Target, the nucleoside diphosphate kinase regulator from Devosia (possibly one domain of it): MTEIRRDLTPPLTLGQTDHTKLYALGEAGLDRNPDLAEILLTELDRAKVVNDAKLPDGVVRMGSRVTFETNSGQEQTVTLAYPVDANIEEGRISVMTPIGVALIGLKAGQSITWHDRADKRHKLTVLKVESAALAD

Starting binder, a nanobody: QVQLQESGGGLVQAGGSLRLSCAASGSISLLANTGWYRQAPGKQRELLASIRTSGRTRYADSVKDRFTISRDNAKNTVYLQINSLKPEDTAVYYCNSGTATLRGPKEEYWGQGTQVTVSS

The two are predicted to dock like this:
């Protein structure tokens, strides 16, 4: 039997503060970046929202330093940031990017898939999530 | 190829009301975000209101006091209640339902439109 490849859509968990702020960001983005804003809002609509204090330590949240692996096996480490705080030279990527939207709300060990503009399937696996407090 | 059907348009006196309906045909469900647009002759199509599967709604400032969007999940239908109609509300009203996810290209459907004509 040939291996069946399928999309991976793991459950997402977000703290209340991040969910509220990210939803407002997505709604504001509908005018200028509608495709990505719609993707973000769709992910936020399906997320489980918990009190900030109950969000498990290993879940990617805004400010997290995240190490992940792509389906090519390349590892990358980035820090998730709101667009105003993004700085590629300091490793802070905007959540308003395909990678940023894919990472938010995952935990270590989870994988998610996406399709690029050529409809090619990609996979991202979270390897490590580090504290947001001192991401520098 | 048409997978959304609008209904409920027609001729109405100024100050009147109409309820527009947008239903997905066949076994197809409405997607993550469903909205109502309108286009008057010689003008660009404009978004009036949208509603997400979560129930969250969004309105254009120009209509938020007069129009109400709602959904009936059992009927796979989205409604636009349009009240206190004015002659400038005369237009073809279109339904759009769409989603964009990481899993594929943007998916959206448009209906054929329903005419609303408001007489003075």
């Amino acid at each position: 039997m040939t291996e069946i490849r399928r999309d991976l859509t793991p459950p997402l968990t977000l703290g209340q503060t991040d969910h509220t702020k990210l939803y407002a960001l997505g709604e504001a983005g509908l005018d200028r970046n509608p495709d990505l804003a719609e993707i973000l809002l769709t992910e936020l609509d399906r997320a489980k929202v918990v009190n900030d204090a109950k969000l498990p330590d290993g879940v990617v949240r805004m400010g997290s330093r995240v190490t992940f692996e792509t389906n090519s096996g390349q590892e990358q480490t980035v820090t998730l940031a709101y667009p105003v705080d993004a700085n590629i030279e300091e490793g802070r990527i905007s959540v308003m990017t395909p990678i940023g939207v894919a990472l938010i709300g995952l935990k270590a060990g989870q994988s998610i898939t996406w399709h690029d503009r050529a409809d090619k399937r990609h996979k991202l696996t979270v390897l490590k999530v580090e504290s947001a407090a001192l991401a520098d | 190829q048409v997978q959304l059907q609008e209904s409920g348009g027609g001729l109405v006196q100024a100050g009147g009301s109409l309820r527009l309906s947008c239903a997905a045909s066949g076994s197809i469900s409405l997607l993550a975000n469903t909205g109502w647009y309108r286009q008057a002759p010689g003008k660009q199509r404009e978004l009036l209101a949208s509603i997400r599967t979560s129930g969250r709604t969004r309105y254009a400032d120009s209509v938020k006091d007069r129009f109400t969007i709602s959904r009936d999940n059992a009927k796979n239908t989205v409604y636009l209640q349009i009240n206190s109609l004015k002659p400038e509300d005369t237009a073809v009203y279109y339904c759009n339902s769409g989603t964009a996810t990481l899993r594929g290209p943007k998916e959206e459907y448009w209906g054929q439109g329903t005419q609303v004509t408001v007489s003075s």

The site on the target is largely helical and acidic, with Asp35, Glu38, Glu43 and Asp45 set among Tyr23, Ile39 and Leu41. It also takes in a strand, Ile112 to His115, and a loop, Asp7 to Thr9. Both chains are numbered sequentially, without an antibody numbering scheme.

Every structure and binding outcome here is a prediction from a computed interface, not a measurement. Each round makes substitutions in the parent, the best binder so far.

## Round 1

Do Arg52Pro, Thr53Met, Arg56Lys and Arg58Tyr undermine what the parent does well? Yes, predicted binding falls sharply, and no reliable pose emerges. In the parent's CDR2, Arg52 forms salt bridges with the target's Glu38 and Asp45 and hydrogen bonds with Tyr23 and Thr42. Proline can do neither, a plausible cause, though its neighbours change too.

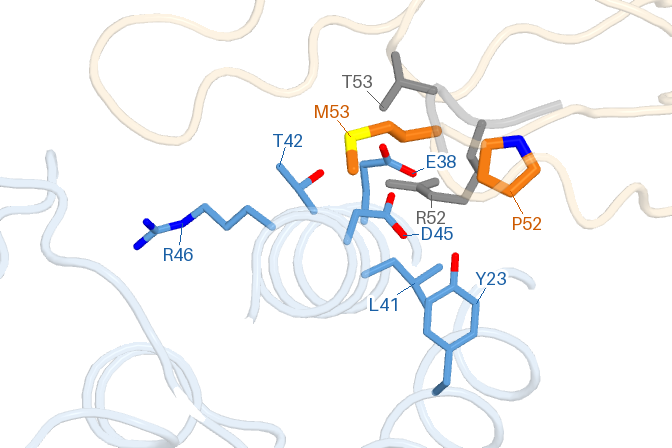
Arg52Pro and Thr53Met, laid onto the parent's pose near the target's Tyr23, Glu38 and Asp45, with old side chains gray, new ones orange and target residues blue. The close-ups each come from a single predicted structure, whose polar contacts are dashed; the discussion ignores those that don't recur across predictions.

## Round 2

After Ala32Asn and Asn33Thr, does binding go down? Yes, it is predicted to drop, and the pose becomes uncertain. These CDR1 positions only graze the target around Glu38 and Thr42, so their contacts do not explain the loss.

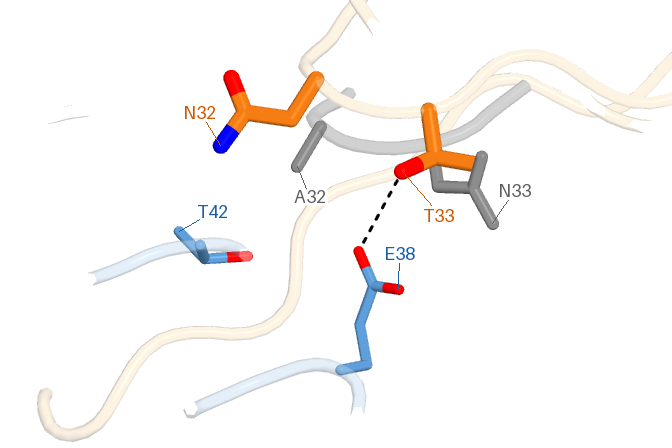
Ala32Asn and Asn33Thr beside the target's Glu38 and Thr42.

## Round 3

How would binding shift with Arg52Ile and Leu102Tyr? It would likely weaken greatly, with no dependable pose. Isoleucine cannot reproduce the polar contacts of binder Arg52. In CDR3, Leu102 rests against the target's Ile39, Ala102 and Trp114, where a larger ring may fit differently. Either change could be responsible.

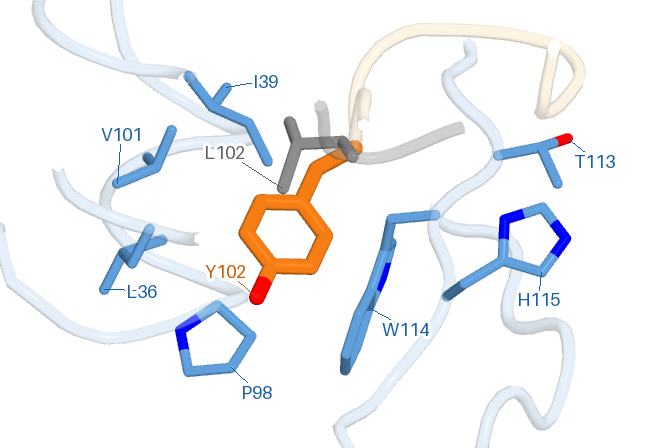
Leu102Tyr among the target's Ile39, Val101 and Trp114.

## Round 4

Might the variant with Leu102Ala and Arg103Ala bind more poorly? Yes, poorer binding is expected, and its placement is unclear. Both parent residues hydrogen-bond through their backbones to the target's His115. Alanine could keep those bonds in principle, which suggests that the side chains matter too.

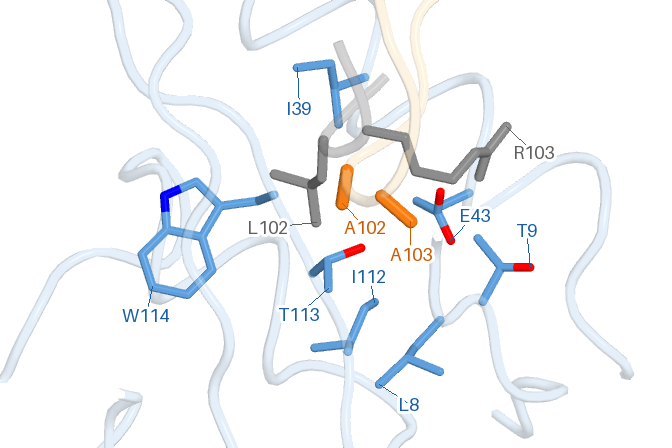
Leu102Ala and Arg103Ala near the target's Thr9, Ile39 and Trp114.

## Round 5

Do Arg56His and Ala100Arg leave binding intact? Yes, and they improve it in the prediction, so this variant becomes the parent.

Binder His56 lies against the target's Tyr23, as arginine did. Binder Arg100 keeps alanine's contacts with Glu38 and Ile39 and adds a backbone hydrogen bond to Thr42. Meanwhile, binder Arg103 gains a salt bridge to Glu43, though it also nears the like-charged Arg46. A positive side chain at 100 plausibly suits this acidic surface, but the substitutions share the credit.

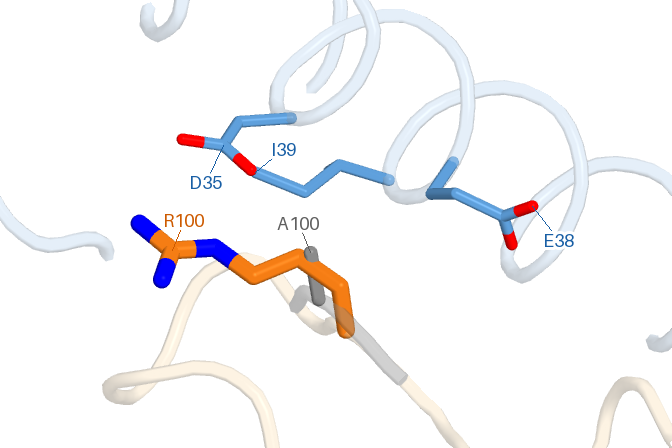
Ala100Arg beside the target's Asp35, Glu38 and Ile39.

## Round 6

Should Arg52Lys with Thr53Pro be considered a gain-of-binding variant? No, it is predicted to lose heavily, and it finds no convincing pose. Lysine keeps the charge of binder Arg52 but offers fewer hydrogen bonds, while proline restricts the backbone at a position with no lasting target contact. Together they may unsettle CDR2.

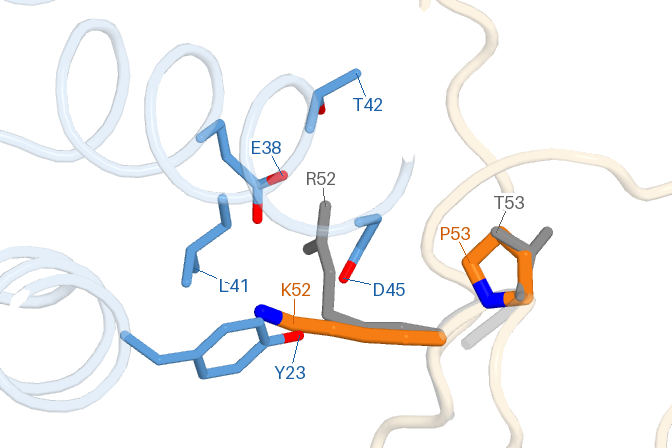
Arg52Lys and Thr53Pro laid onto the parent's pose near the target's Tyr23, Glu38 and Asp45.

## Round 7

Do Leu102Tyr and Arg103Asn undermine the parent's hold? Yes, modelled binding weakens. Binder Tyr102 actually touches more of the target, adding Glu43 and Ile112 and hydrogen bonding to the backbone of Val101 and Ala102. But binder Asn103, despite a hydrogen bond to Thr113, gives up arginine's salt bridge to Glu43 and its bonds to Thr9 and His115. Those losses may outweigh what the ring adds.

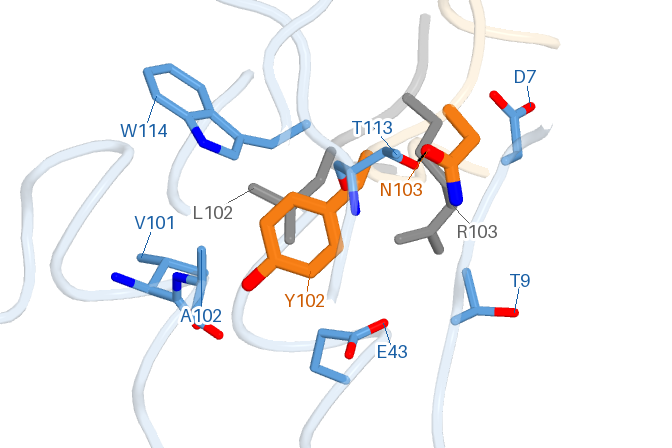
Leu102Tyr and Arg103Asn with the target's Thr9, Glu43, Val101 and Trp114.

## Round 8

With Ala32Pro, Thr53Pro, Arg58Leu and Gly98Phe, does binding go down? No, predicted binding goes up, and all of them carry forward.

Binder Phe98 lies against the target's Glu38, where glycine made no lasting contact, and binder Pro53 now meets Asp45. Pro32 and Leu58 hold no stable contact, so the gain comes despite losing Arg58's contact with the target's Leu30 and its salt bridge to Asp31. Added packing and stiffer loops may both help. Proline at 53, part of the loss in round 6, is evidently acceptable in this setting.

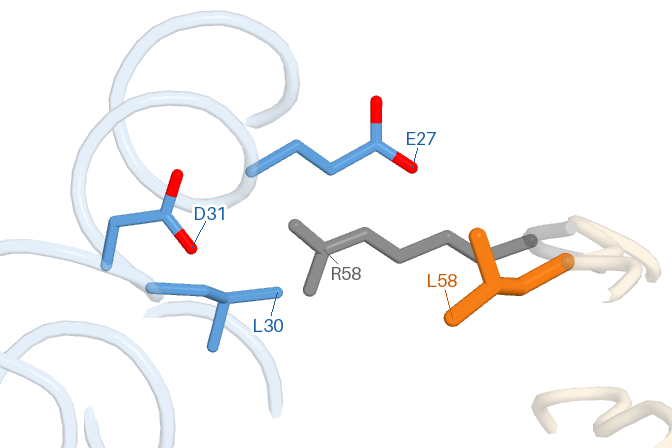
Arg58Leu near the target's Glu27, Leu30 and Asp31.

## Round 9

How would binding shift if the binder took on Arg100Glu and Leu102Val? It would probably fall a long way, with no trustworthy pose. Glutamate brings negative charge to a position beside the target's Glu38, and the shorter valine may not fill leucine's place against Ile39 and Trp114.

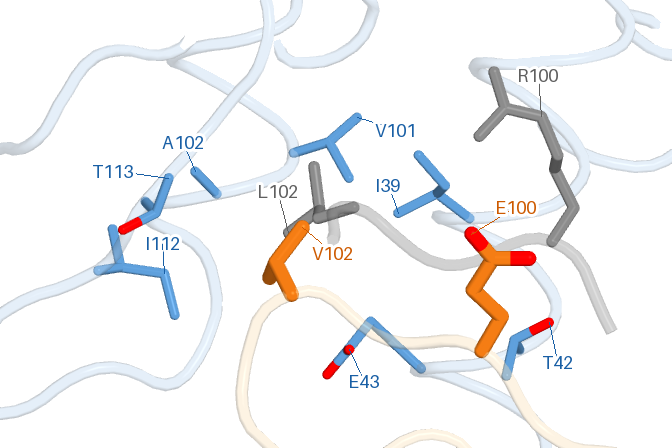
Arg100Glu and Leu102Val near the target's Ile39, Thr42 and Glu43.

## Round 10

Might Ser54Ile with Arg100Ile bind more poorly? Yes, weaker binding is expected. Binder Ile54 touches the target's Tyr23 and Asp45 but cannot make serine's hydrogen bonds to them. Binder Ile100 keeps arginine's contacts and also meets Asp35, yet carries no charge. Both put hydrocarbon against acidic groups, which probably costs more than the packing returns.

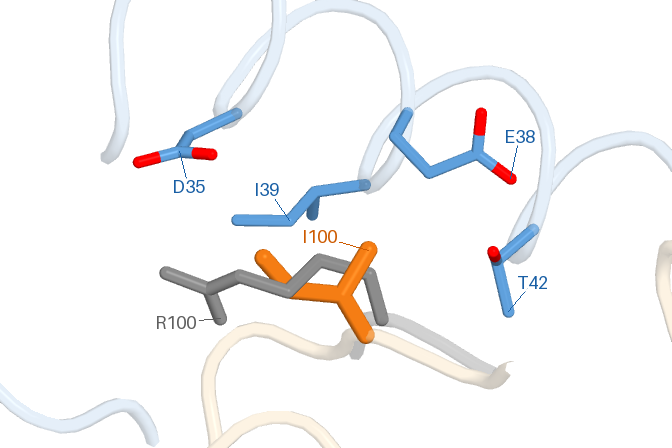
Arg100Ile against the target's Asp35, Glu38, Ile39 and Thr42.

## Round 11

Do Arg100Ser and Thr101Ser leave binding intact? No, they impair it severely in the model. Binder Ser100 retains the Glu38 contact and the backbone bond to Thr42 but loses the target's Ile39. Position 101 only brushes the target either way, and binder Arg103 loses a hydrogen bond to the Thr113 backbone. Smaller side chains may leave CDR3 poorly supported.

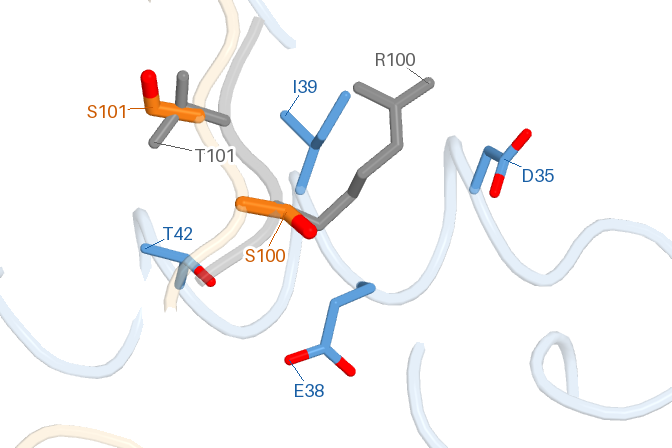
Arg100Ser and Thr101Ser near the target's Glu38, Ile39 and Thr42.

## Round 12

Do Ser54Gly, Thr101Ile, Leu102Glu and Gly104Trp make a gain-of-binding variant? No, a large loss is predicted, and the pose is unresolved. Glycine removes the hydroxyl that bonds to the target's Tyr23 and Asp45, and glutamate puts a charge into leucine's mostly hydrophobic seat. Added bulk at binder positions 101 and 104 may also contribute.

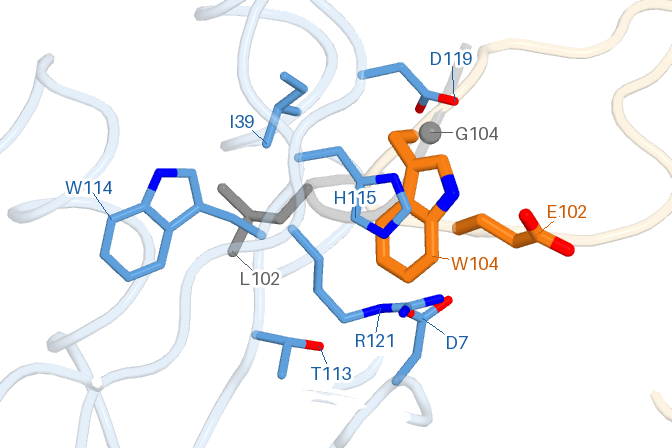
Leu102Glu and Gly104Trp laid onto the parent's pose near the target's Ile39, Trp114 and His115.

## Round 13

Do Arg52Lys and Gly104Ser undermine what the parent does well? No, they are predicted to build on it, and both are kept.

Binder Lys52 still lies against the target's Tyr23, Leu41 and Asp45, but lacks arginine's salt bridges and its hydrogen bond to Tyr23. Ser104 makes no lasting contact. The gains appear elsewhere: binder Arg100 pairs with Asp35, binder Lys106 pairs with Glu38, and binder Ser54 trades its Tyr23 bond for a backbone bond to Asp45. The interface seems to resettle. Lysine's different showing in round 6 suggests that its value depends on the surrounding sequence.

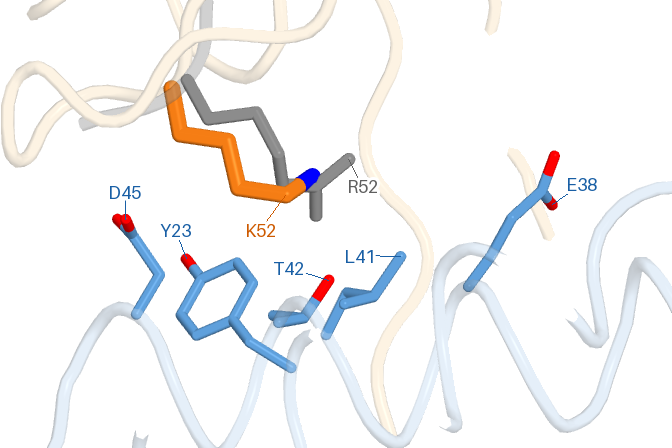
Arg52Lys among the target's Tyr23, Glu38, Leu41 and Asp45.

## Round 14

After Pro53Thr, His56Phe, Leu58Thr and Leu102Tyr, does binding go down? Yes, steeply in the prediction, leaving no credible pose. The CDR2 changes alter residues lying by the target's Asp45, Tyr23 and Glu27. Tyrosine at binder position 102 again belongs to a weaker variant, but is never tried alone.

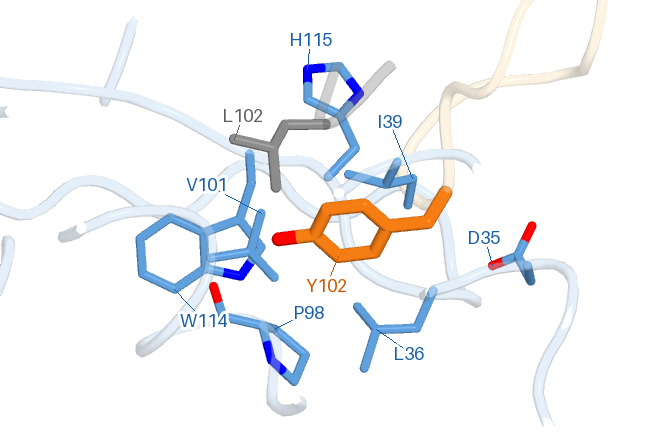
Leu102Tyr laid onto the parent's pose near the target's Ile39, Val101 and Trp114.

## Round 15

How would binding shift with Lys52Arg and Arg103Ser? It would likely weaken. Binder Arg52 recovers its salt bridges to the target's Glu38 and Asp45, while binder Lys106 loses its own to Glu38. Binder Ser103 touches Asp7 and makes a backbone bond to His115, but lacks arginine's links to Thr9, Glu43 and Thr113. As in round 7, shortening this side chain is a plausible cost.

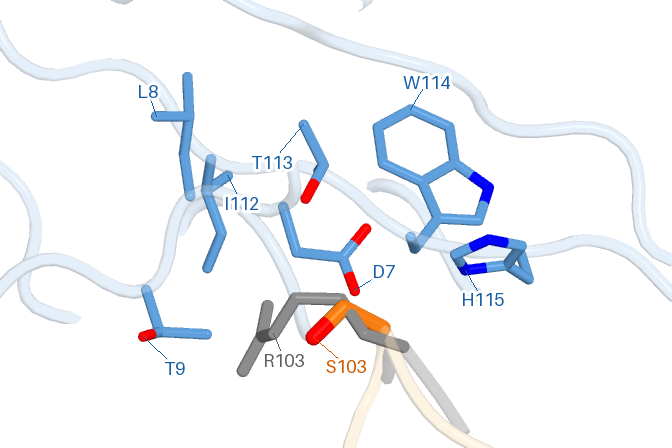
Arg103Ser beside the target's Asp7, Thr9, Thr113 and His115.

## Round 16

Might Phe98Lys with Arg103Leu bind more poorly? Yes, far poorer binding is expected, with no settled pose. Lysine might seem suited to the target's Glu38, but it removes the ring resting there. Leucine cannot supply binder Arg103's salt bridge or side-chain hydrogen bonds.

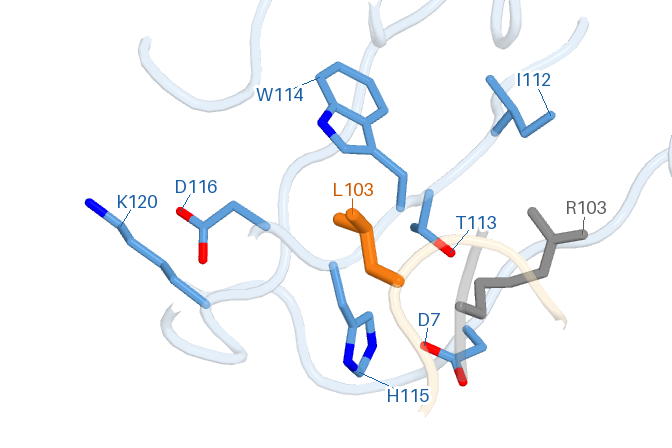
Arg103Leu laid onto the parent's pose near the target's Asp7, Thr113 and His115.

## What the target wants

The best design is the one from round 13, with a confidently modelled interface and much better predicted binding than the start. It carries Ala32Pro, Arg52Lys, Thr53Pro, Arg56His, Arg58Leu, Gly98Phe, Ala100Arg and Gly104Ser.

Its sequence: QVQLQESGGGLVQAGGSLRLSCAASGSISLLPNTGWYRQAPGKQRELLASIKPSGHTLYADSVKDRFTISRDNAKNTVYLQINSLKPEDTAVYYCNSFTRTLRSPKEEYWGQGTQVTVSS

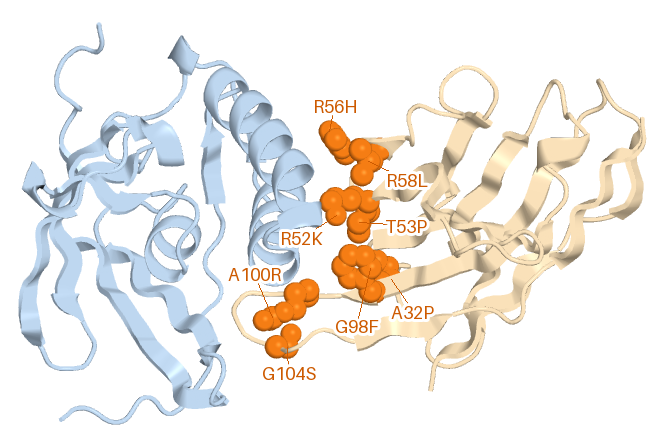
The final complex, target pale blue and binder pale orange, with side chains that differ from the start as orange spheres.

In CDR3, the predictions favor leucine at 102, seated against the target's Ile39, Val101, Ala102 and Trp114 and bonded backbone to backbone with His115. Around it they favor long, positive side chains: binder Arg100 for Asp35, Arg103 for Glu43 and Thr9, and Lys106 for Glu38, which binder Phe98 also covers.

In CDR2, they favor a long basic residue at 52, lying along the target's Tyr23, Leu41 and Asp45, with lysine in the final setting. Binder Ser54 offers a small hydrogen-bonding partner to Asp45, while His56 and Leu58 rest on Tyr23 and Glu27.

They disfavor variants that put acidic residues at binder positions 100 or 102, remove the positive charge at 52, 100 or 103, or replace Ser54 or Leu102. Since substitutions always come in groups, these preferences are inferences about each position, and an extra contact alone does not promise better predicted binding.